# Nanobody substitutions against an alphaproteobacterial acetyltransferase

This site on an acetyltransferase from Alphaproteobacteria mixes charged side chains, exposed backbone and hydrophobic patches. A binder has to cover the nonpolar surfaces without stranding polar groups away from water or a partner. Every effect on binding described here, like every structure, is a computational prediction rather than a measurement.

Target sequence: MTARAATKEDADWIAKLLGQRWGSTTIVAHGEAFDLLTLPALVADPERGLATYRLEGNDAELMSLDAVSPGQGVGTLLIEALADVLREQGIGSLWVMTTNDNLAALRFYQQRGFELRRVRPRAVHEARKLKPTIPDIGDHGIPIRDEIDLCRPLL

Starting nanobody (VHH): DVQLVESGGGLVQPGGSLRLSCAASGFPFTSYNVGWFRQAPGKEREFIGAISHDGSVTWYAYSEKGRFTISRDNSKNTLYLQMNSLRPEDTAVYYCAARRYHGGPADYWNYWGQGTLVTVSS

The predicted pose of the binder on its target:
């Protein structure tokens, strides 16, 4: 299993994965909607996983991270490959957003060199305007309320 | 802590019907979308369909021809798959799965059951 940049030959597979897994190719983060199909991507061969990201200035943001089968190290492989690609481009930081209830994601990213940087209290209220089906209560009975940004320095 | 346990699999004649259940525990079932996948011998796991956390929306694989119906009972933390007009090509291990709905890159099919075997054979 290896990670590489996605090509046009991956487009059908990526669209199928995102559509079937998510029911949509659109995500909401920090008050914006993004179409994942339009973003640069890395894939884990053979069709084991997908990471999409975007660039903004000296920063990058991990927009999605999908493993076909969990617990196979696909997420770690894709994050490390993305970090290498971004360093080669001179990008200084990789960011990720999660919500306050997602303790598994908070553990996962901190274990991989991401550091807590900021919280947007109650930002999920704004996200619900764009995605009204976001539940009120999340993992561990925690109200889904806040957005949390983590950052991994690359240089 | 998290468990998804499928049941109701077995041997069935072509043309028959079968109802699969998936009992969920250890996570907030009513905040997760849930769905069914299957894997026939020698084939890749394929998506069958899913239902939203509140049950208001169902969606099915394009190849699904209306023989299968997905439902959930949030008071029992249970997902169902009703399969009708079964054919030998429906022989597979059937898995239920759950995914977080809301934001961030870790929102993929997070939890999987161990599967239940359905054999369609005369």
């Amino acid at each position: 299993m290896t990670a590489r940049a996605a090509t046009k030959e991956d487009a059908d597979w990526i669209a199928k994965l995102l559509g079937q897994r998510w029911g949509s190719t659109t995500i909401v983060a920090h008050g914006e909607a993004f179409d994942l199909l339009t973003l640069p991507a890395l894939v884990a061969d053979p069709e084991r996983g997908l990471a999409t990201y975007r660039l903004e200035g000296n920063d990058a943001e991990l927009m999605s991270l999908d493993a076909v089968s969990p617990g196979q190290g696909v997420g770690t492989l894709l994050i490390e490959a993305l970090a290498d690609v971004l360093r080669e481009q001179g990008i200084g930081s990789l960011w990720v957003m999660t919500t306050n209830d997602n303790l598994a994601a908070l553990r996962f990213y901190q274990q991989r060199g991401f550091e807590l940087r900021r919280v947007r209290p109650r930002a999920v209220h704004e996200a619900r305007k764009l995605k009204p089906t976001i539940p009120d209560i999340g993992d561990h009975g925690i109200p889904i309320r806040d957005e949390i940004d983590l950052c991994r320095p690359l240089l | 802590d998290v468990q998804l346990v499928e049941s109701g699999g077995g041997l069935v004649q072509p043309g028959g019907s079968l109802r699969l259940s998936c009992a969920a525990s250890g996570f907030p079932f009513t905040s997760y979308n849930v769905g069914w996948f299957r894997q026939a011998p020698g084939k890749e796991r394929e998506f069958i369909g899913a239902i939203s956390h509140d049950g208001s929306v169902t969606w099915y694989a394009y190849s699904e021809k209306g023989r299968f119906t997905i439902s959930r009972d949030n008071s029992k933390n249970t997902l169902y798959l009703q399969m009708n007009s079964l054919r030998p090509e429906d022989t597979a291990v059937y898995y239920c799965a759950a995914r977080r709905y809301h934001g961030g890159p870790a929102d993929y099919w997070n939890y999987w059951g161990q599967g239940t075997l359905v054999t369609v054979s005369s």

Numbering is sequential along each chain, not an antibody scheme. The starting nanobody, which serves as the first lead, makes most of its contacts through CDR3. Its Arg100 forms salt bridges with target Asp101 and Asp139, and its Pro105 lies against the target strand from Leu62 to Leu65.

## 1. H53M

H53M is expected to reduce affinity, so the starting nanobody remains the current lead. In CDR2, His53 hydrogen-bonds to the backbone of target Thr133 and rests against target Pro135. Methionine has no equivalent polar group, which may explain the loss, although the model cannot place this design reliably.

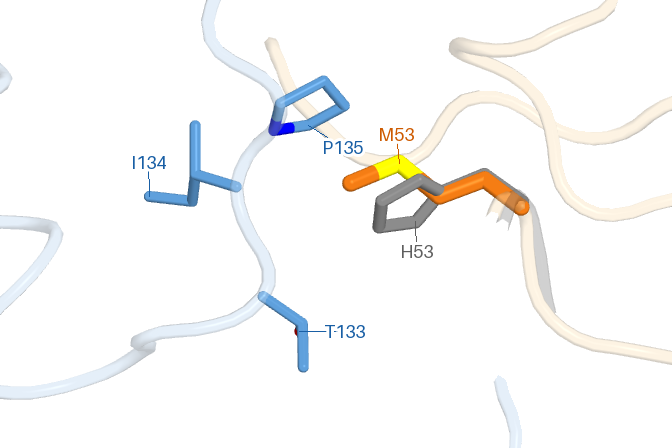
H53M laid onto the earlier pose, with the old side chain gray, the new one orange and target Thr133, Ile134 and Pro135 blue. Each close-up shows one of several predicted models, with close polar atoms joined by dashes; only those that persist from model to model count as bonds in the text.

## 2. G103H

Computed binding goes down with G103H. Gly103 in CDR3 only grazes target Thr98 and Thr99, and the histidine design has no dependable bound structure. The loop may need glycine's small size or its access to unusual backbone angles.

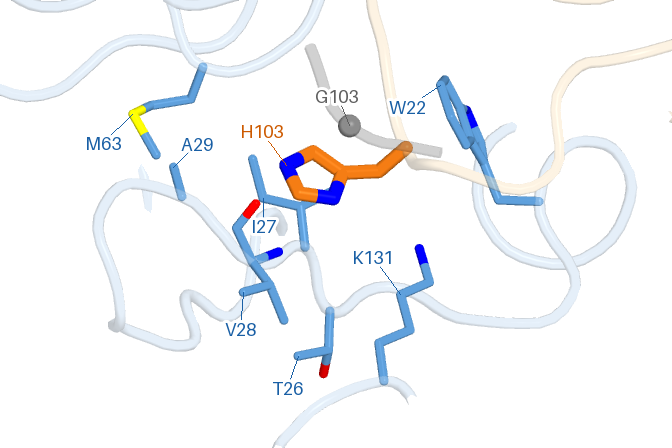
G103H laid onto the earlier pose, near target Trp22, Val28, Met63 and Lys131.

## 3. G104K

G104K lowers predicted affinity relative to the current lead. Binder Gly104 sits just within reach of target Trp22 and Met97. The lysine's placement is uncertain, but a long, charged side chain is plausibly a poor match for these largely nonpolar neighbours.

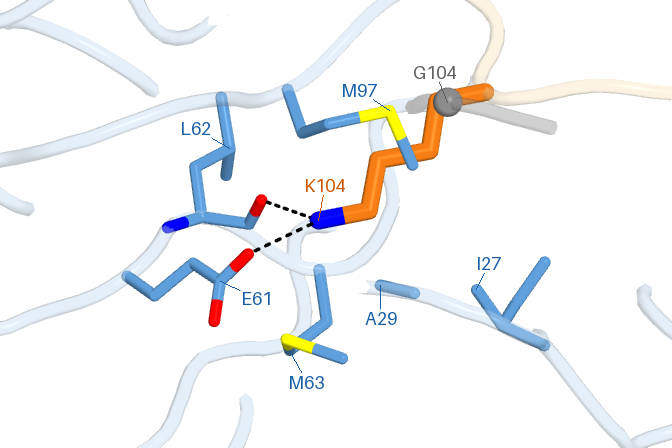
G104K among target Ile27, Glu61, Leu62, Met63 and Met97.

## 4. G104W/A106F

The pair G104W/A106F is expected to reduce affinity. Both original CDR3 residues make only light contact, Gly104 with target Trp22 and Met97, and Ala106 with target Ala105 and Tyr109. No convincing complex emerges with the aromatic replacements. Crowding by either ring could be responsible, since light contact need not mean spare room.

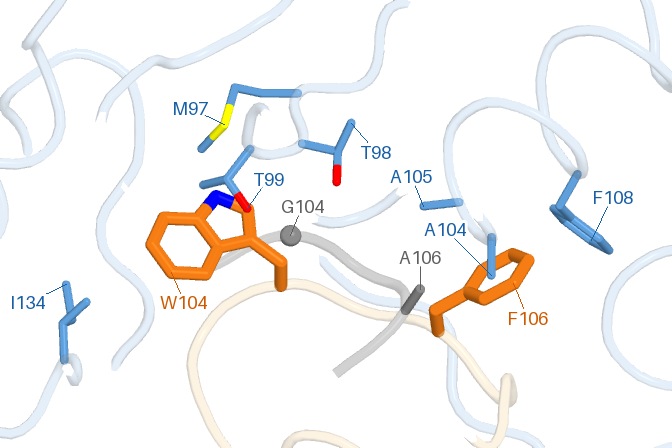
G104W/A106F with target Met97, Thr98, Ala105, Phe108 and Ile134.

## 5. H102M/P105I/D107I

With H102M/P105I/D107I, computed binding goes down. In the current lead, His102 leans on target Ile134, and Asp107 brushes target Asp66 and Asn102. Binder Pro105 covers target Leu62 through Leu65 and Val96, with a backbone hydrogen bond to Leu65. Losing its rigid ring is a plausible cause, but the new geometry is unresolved and the substitutions cannot be separated.

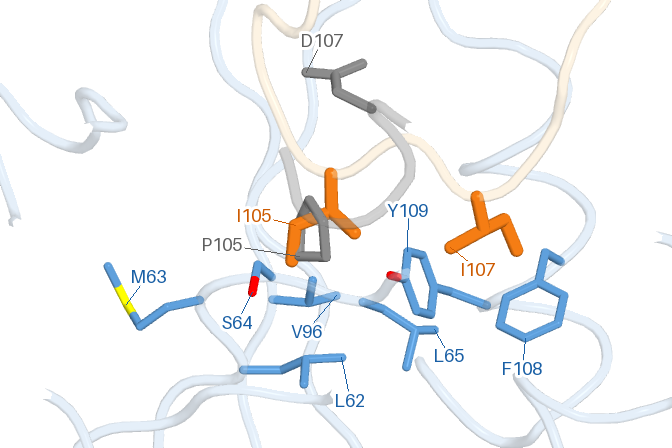
P105I/D107I beside target Leu62 through Leu65, Val96 and Tyr109.

## 6. Y101P/Y108F

Y101P/Y108F is expected to enhance affinity and becomes the current lead. Binder Tyr101 lies across target Lys131, Thr133, Ile134 and Pro135, hydrogen-bonding to Thr133. Proline keeps the Pro135 contact and makes a backbone hydrogen bond to target Lys131, perhaps stiffening CDR3 as well.

At binder position 108, removing the hydroxyl accompanies broader packing, from target Asp66 alone to Leu65, Asp66 and Ala67. Phenylalanine may be easier to bury here, though either substitution could supply the gain.

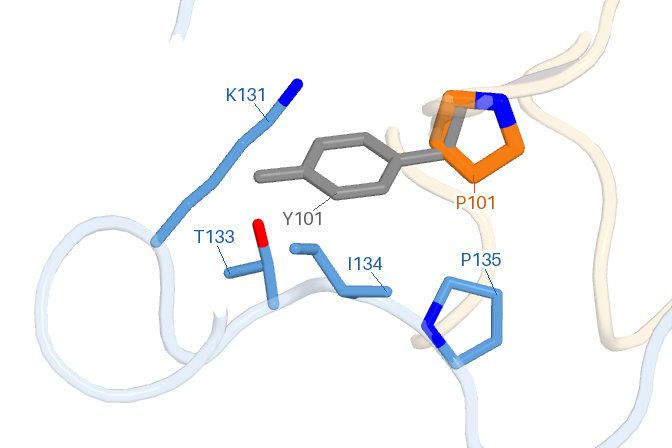
Y101P against target Lys131, Thr133, Ile134 and Pro135.

## 7. S31H/P105V

Computed binding falls sharply with S31H/P105V. Ser31 in CDR1 touches target Pro135 and hydrogen-bonds to the backbone of target Ile137, while binder Pro105 fits against the strand around target Leu65. Histidine might be too bulky for the first spot, or valine might reshape the loop at the second. Without a trustworthy model of the complex, both remain possible.

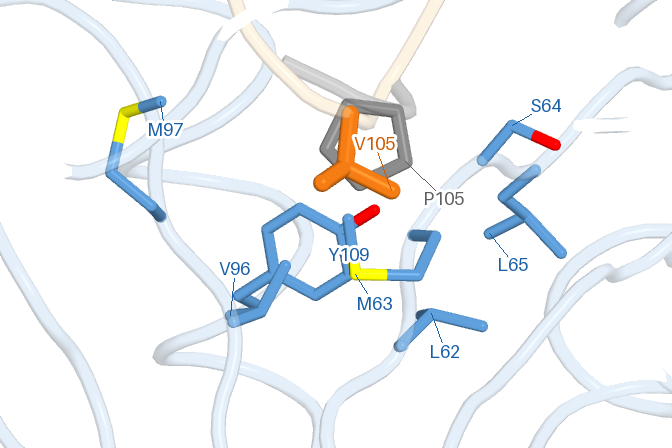
P105V with target Leu62 through Leu65, Val96, Met97 and Tyr109.

## 8. R100L/P105E

A large reduction in affinity is expected for R100L/P105E. Leucine cannot reproduce binder Arg100's salt bridges to target Asp101 and Asp139, or its hydrogen bond to target Thr99. Glutamate puts a charge where binder Pro105 meets target Leu62, Met63 and Val96. Either mismatch could be costly, and the design finds no well-defined position on the target.

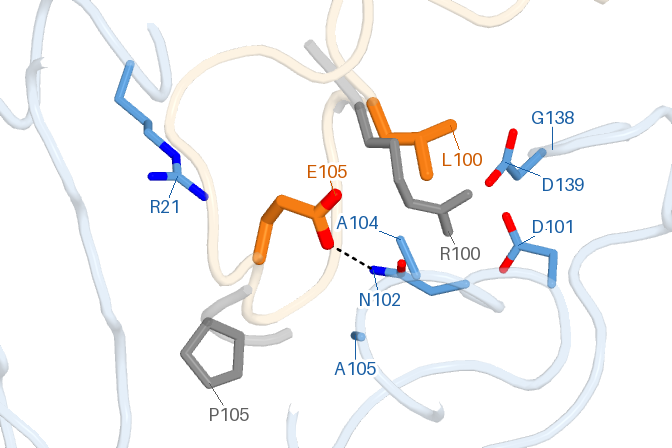
R100L/P105E near target Arg21, Asp101, Asn102 and Asp139.

## 9. N33S

N33S on its own is expected to reduce affinity, leaving design 6 as the current lead. Asn33 in CDR1 has no persistent target contact, and the serine design cannot be positioned with confidence. The contacts do not explain this result.

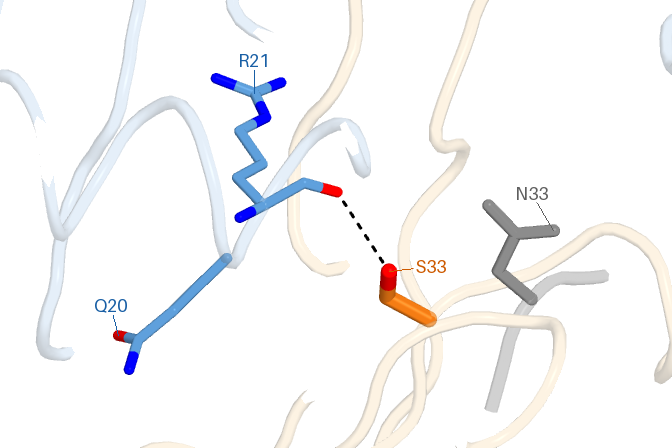
N33S beside target Gln20 and Arg21.

## 10. H102A/F108L

For H102A/F108L, computed binding goes down. Binder Ala102 gives up histidine's packing against target Ile134 and only skims target Trp22 and Ile144. Binder Leu108 retains target Asp66 and Ala67 but no longer reaches Leu65. The backbone hydrogen bond from binder Gly103 to target Thr98 also disappears, suggesting that one or both smaller side chains leave CDR3 less well seated.

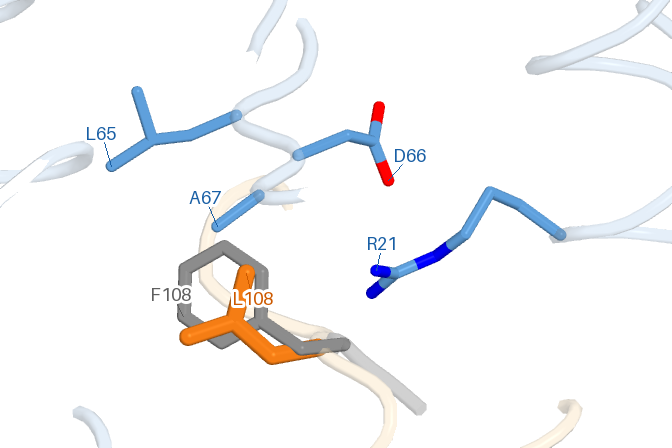
F108L with target Arg21, Leu65, Asp66 and Ala67.

## 11. R99F

Computed binding goes up with R99F, which joins Y101P/Y108F in the current lead. Binder Arg99, in CDR3, hydrogen-bonds to the backbone of target Arg21 but also brings like charges together. Phenylalanine gives up the bond and keeps the packing, so relief of repulsion is a reasonable explanation.

Elsewhere, binder Trp109 gains contact with target Ala104, and the backbone hydrogen bond to target Tyr109 passes from binder Ala106 to Pro105.

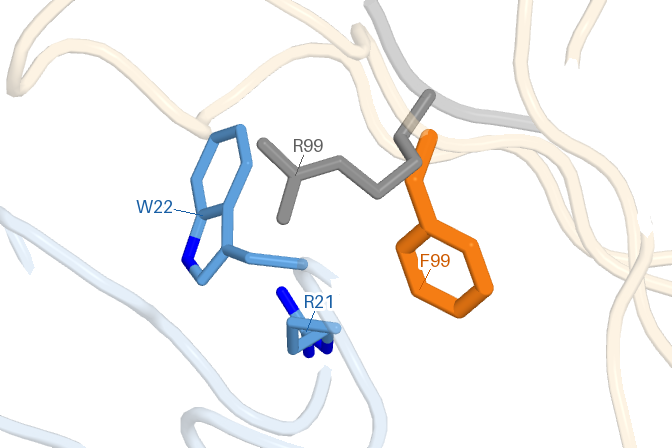
R99F next to target Arg21 and Trp22.

## 12. P28N/G103N/A106V

P28N/G103N/A106V is expected to reduce affinity. In CDR1, Pro28's packing against target Asp139 gives way to glancing contacts with Ile137 and Gly138. Binder Asn103 scarcely reaches target Val28 and Met97, while binder Val106 keeps target Tyr109 but loses Ala105.

Unchanged residues are affected too: binder His102 leaves target Ile134, and binder Pro105 loses target Leu62 and Met63. Extra bulk in CDR3 may be displacing the loop, although no single substitution can be blamed.

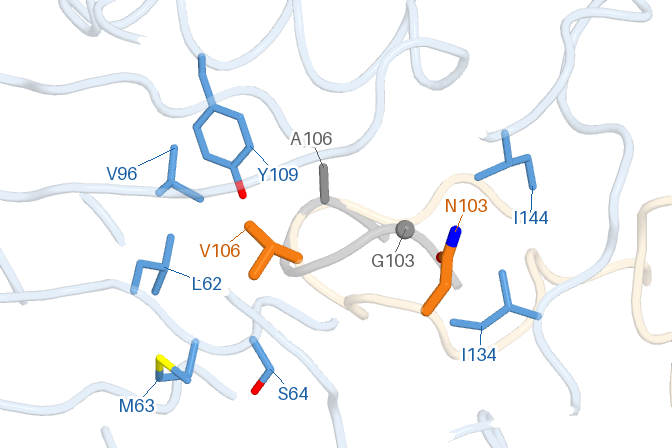
G103N/A106V among target Leu62, Met63, Val96, Tyr109 and Ile134.

## 13. N33S/H102W

Predicted affinity drops with N33S/H102W, so design 11 stays the current lead. Binder Trp102 adds target Lys131 and Pro135 to the Ile134 and Ile144 that histidine already touches, while binder Ser33 finds no steady partner.

The nanobody shifts, gaining contacts that include a salt bridge from its Glu44 to target Arg48. However, its Ser31 and His53 lose their hydrogen bonds to the target backbone, and its Phe47 leaves target Gln20. These losses may outweigh the added packing.

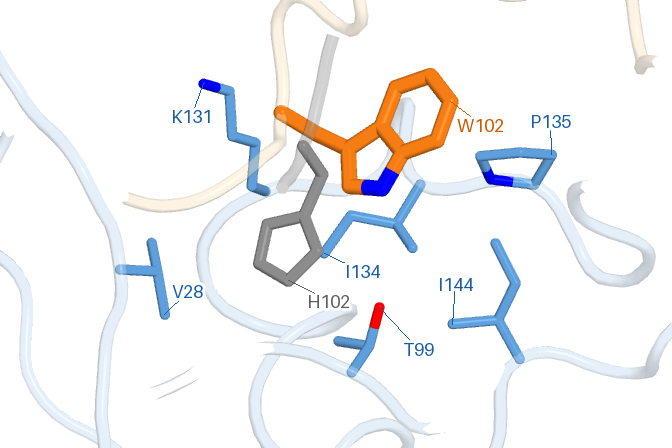
H102W with target Lys131, Ile134, Pro135 and Ile144.

## 14. N33S/F99R/H102W

N33S/F99R/H102W is expected to enhance affinity greatly and becomes the current lead. In a shifted pose, binder Ser33 hydrogen-bonds to the backbone and side chain of target Gln20, and binder Trp102 covers target Ile134, Pro135 and Ile144. The restored Arg99 still lies near target Arg21 but now forms a salt bridge with target Asp66, which may offset the repulsion. Framework residues Phe37, Glu44 and Phe47 meet target Pro70, Gln72 and Val68, respectively, while binder Ser31 and Tyr32 give up earlier contacts.

Only position 99 separates this design from design 13, so arginine is favored in this background, despite design 11. Likewise, only H102W separates it from design 9, so tryptophan helps when Ser33 and Arg99 are present.

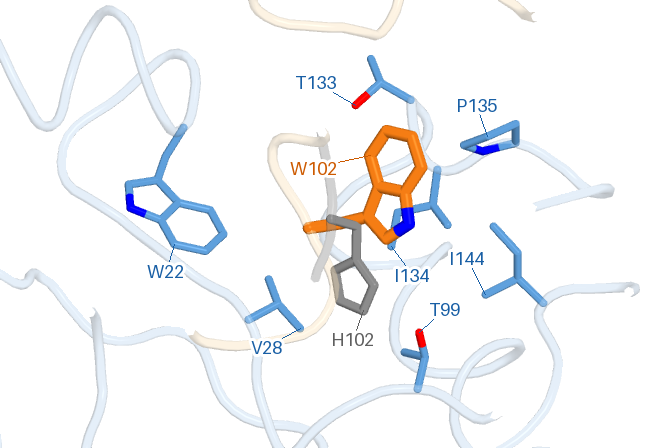
H102W with target Trp22, Val28, Ile134, Pro135 and Ile144.

## 15. S52N/F108Y

S52N/F108Y sends computed binding steeply down, and neither substitution is kept. In CDR2, serine and asparagine both contact target Gln20, which binder Trp59 now also touches. In the current lead, binder Phe108 rests on target Asn102, Ala104 and Ala105; tyrosine hydrogen-bonds to Asn102 but keeps only the Ala104 packing. Binder Asp107 also loses its hydrogen bond to the backbone of target Ala67. Accommodating the hydroxyl may disturb CDR3, though S52N could contribute.

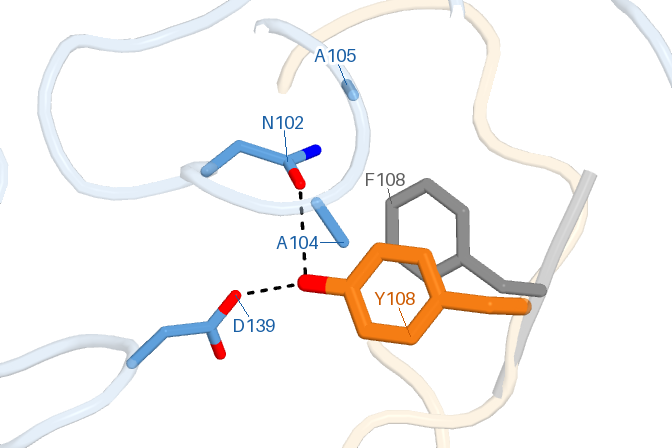
F108Y beside target Asn102, Ala104, Ala105 and Asp139.

## What this target wants from a binder

Design 14 is the best overall. It differs from the start by N33S/Y101P/H102W/Y108F, with far stronger predicted binding and a confidently modelled interface.

Final sequence: DVQLVESGGGLVQPGGSLRLSCAASGFPFTSYSVGWFRQAPGKEREFIGAISHDGSVTWYAYSEKGRFTISRDNSKNTLYLQMNSLRPEDTAVYYCAARRPWGGPADFWNYWGQGTLVTVSS

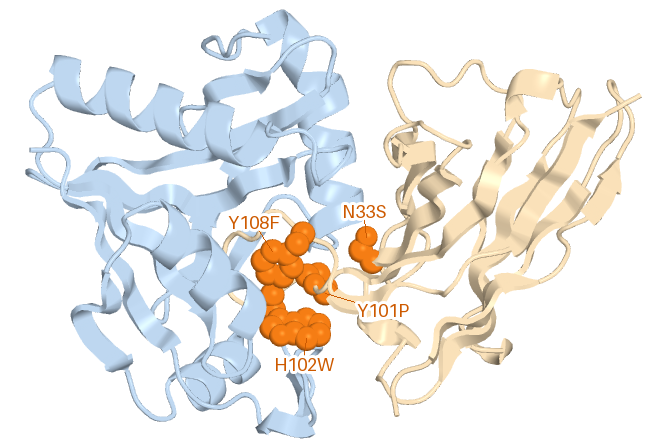
The whole final complex, with the target pale blue, the binder pale orange and side chains that differ from the start as orange spheres.

The predictions favor a CDR3 with a positive Arg100 facing target Asp101 and Asp139, and a compact Pro105 against the target's Leu62 to Leu65 strand. Around these, the preferred binder has a rigid Pro101, a large aromatic Trp102 on target Ile134, Pro135 and Ile144, and a nonpolar Phe108 on target Ala104 and Ala105. Its Asp107 hydrogen-bonds to target backbone, and its Phe37, Phe47 and Trp59 extend the packing. Evidence for positions 100, 101, 105, 107 and 108 comes only from combined substitutions.

Binder Ser33, Arg99 and Trp102 are favored as a set, with the small hydroxyl reaching target Gln20 and the arginine paired with target Asp66. The predictions argue against enlarging binder Gly103 or Gly104, replacing its Pro105, or leaving a positive charge beside target Arg21 without an acidic partner.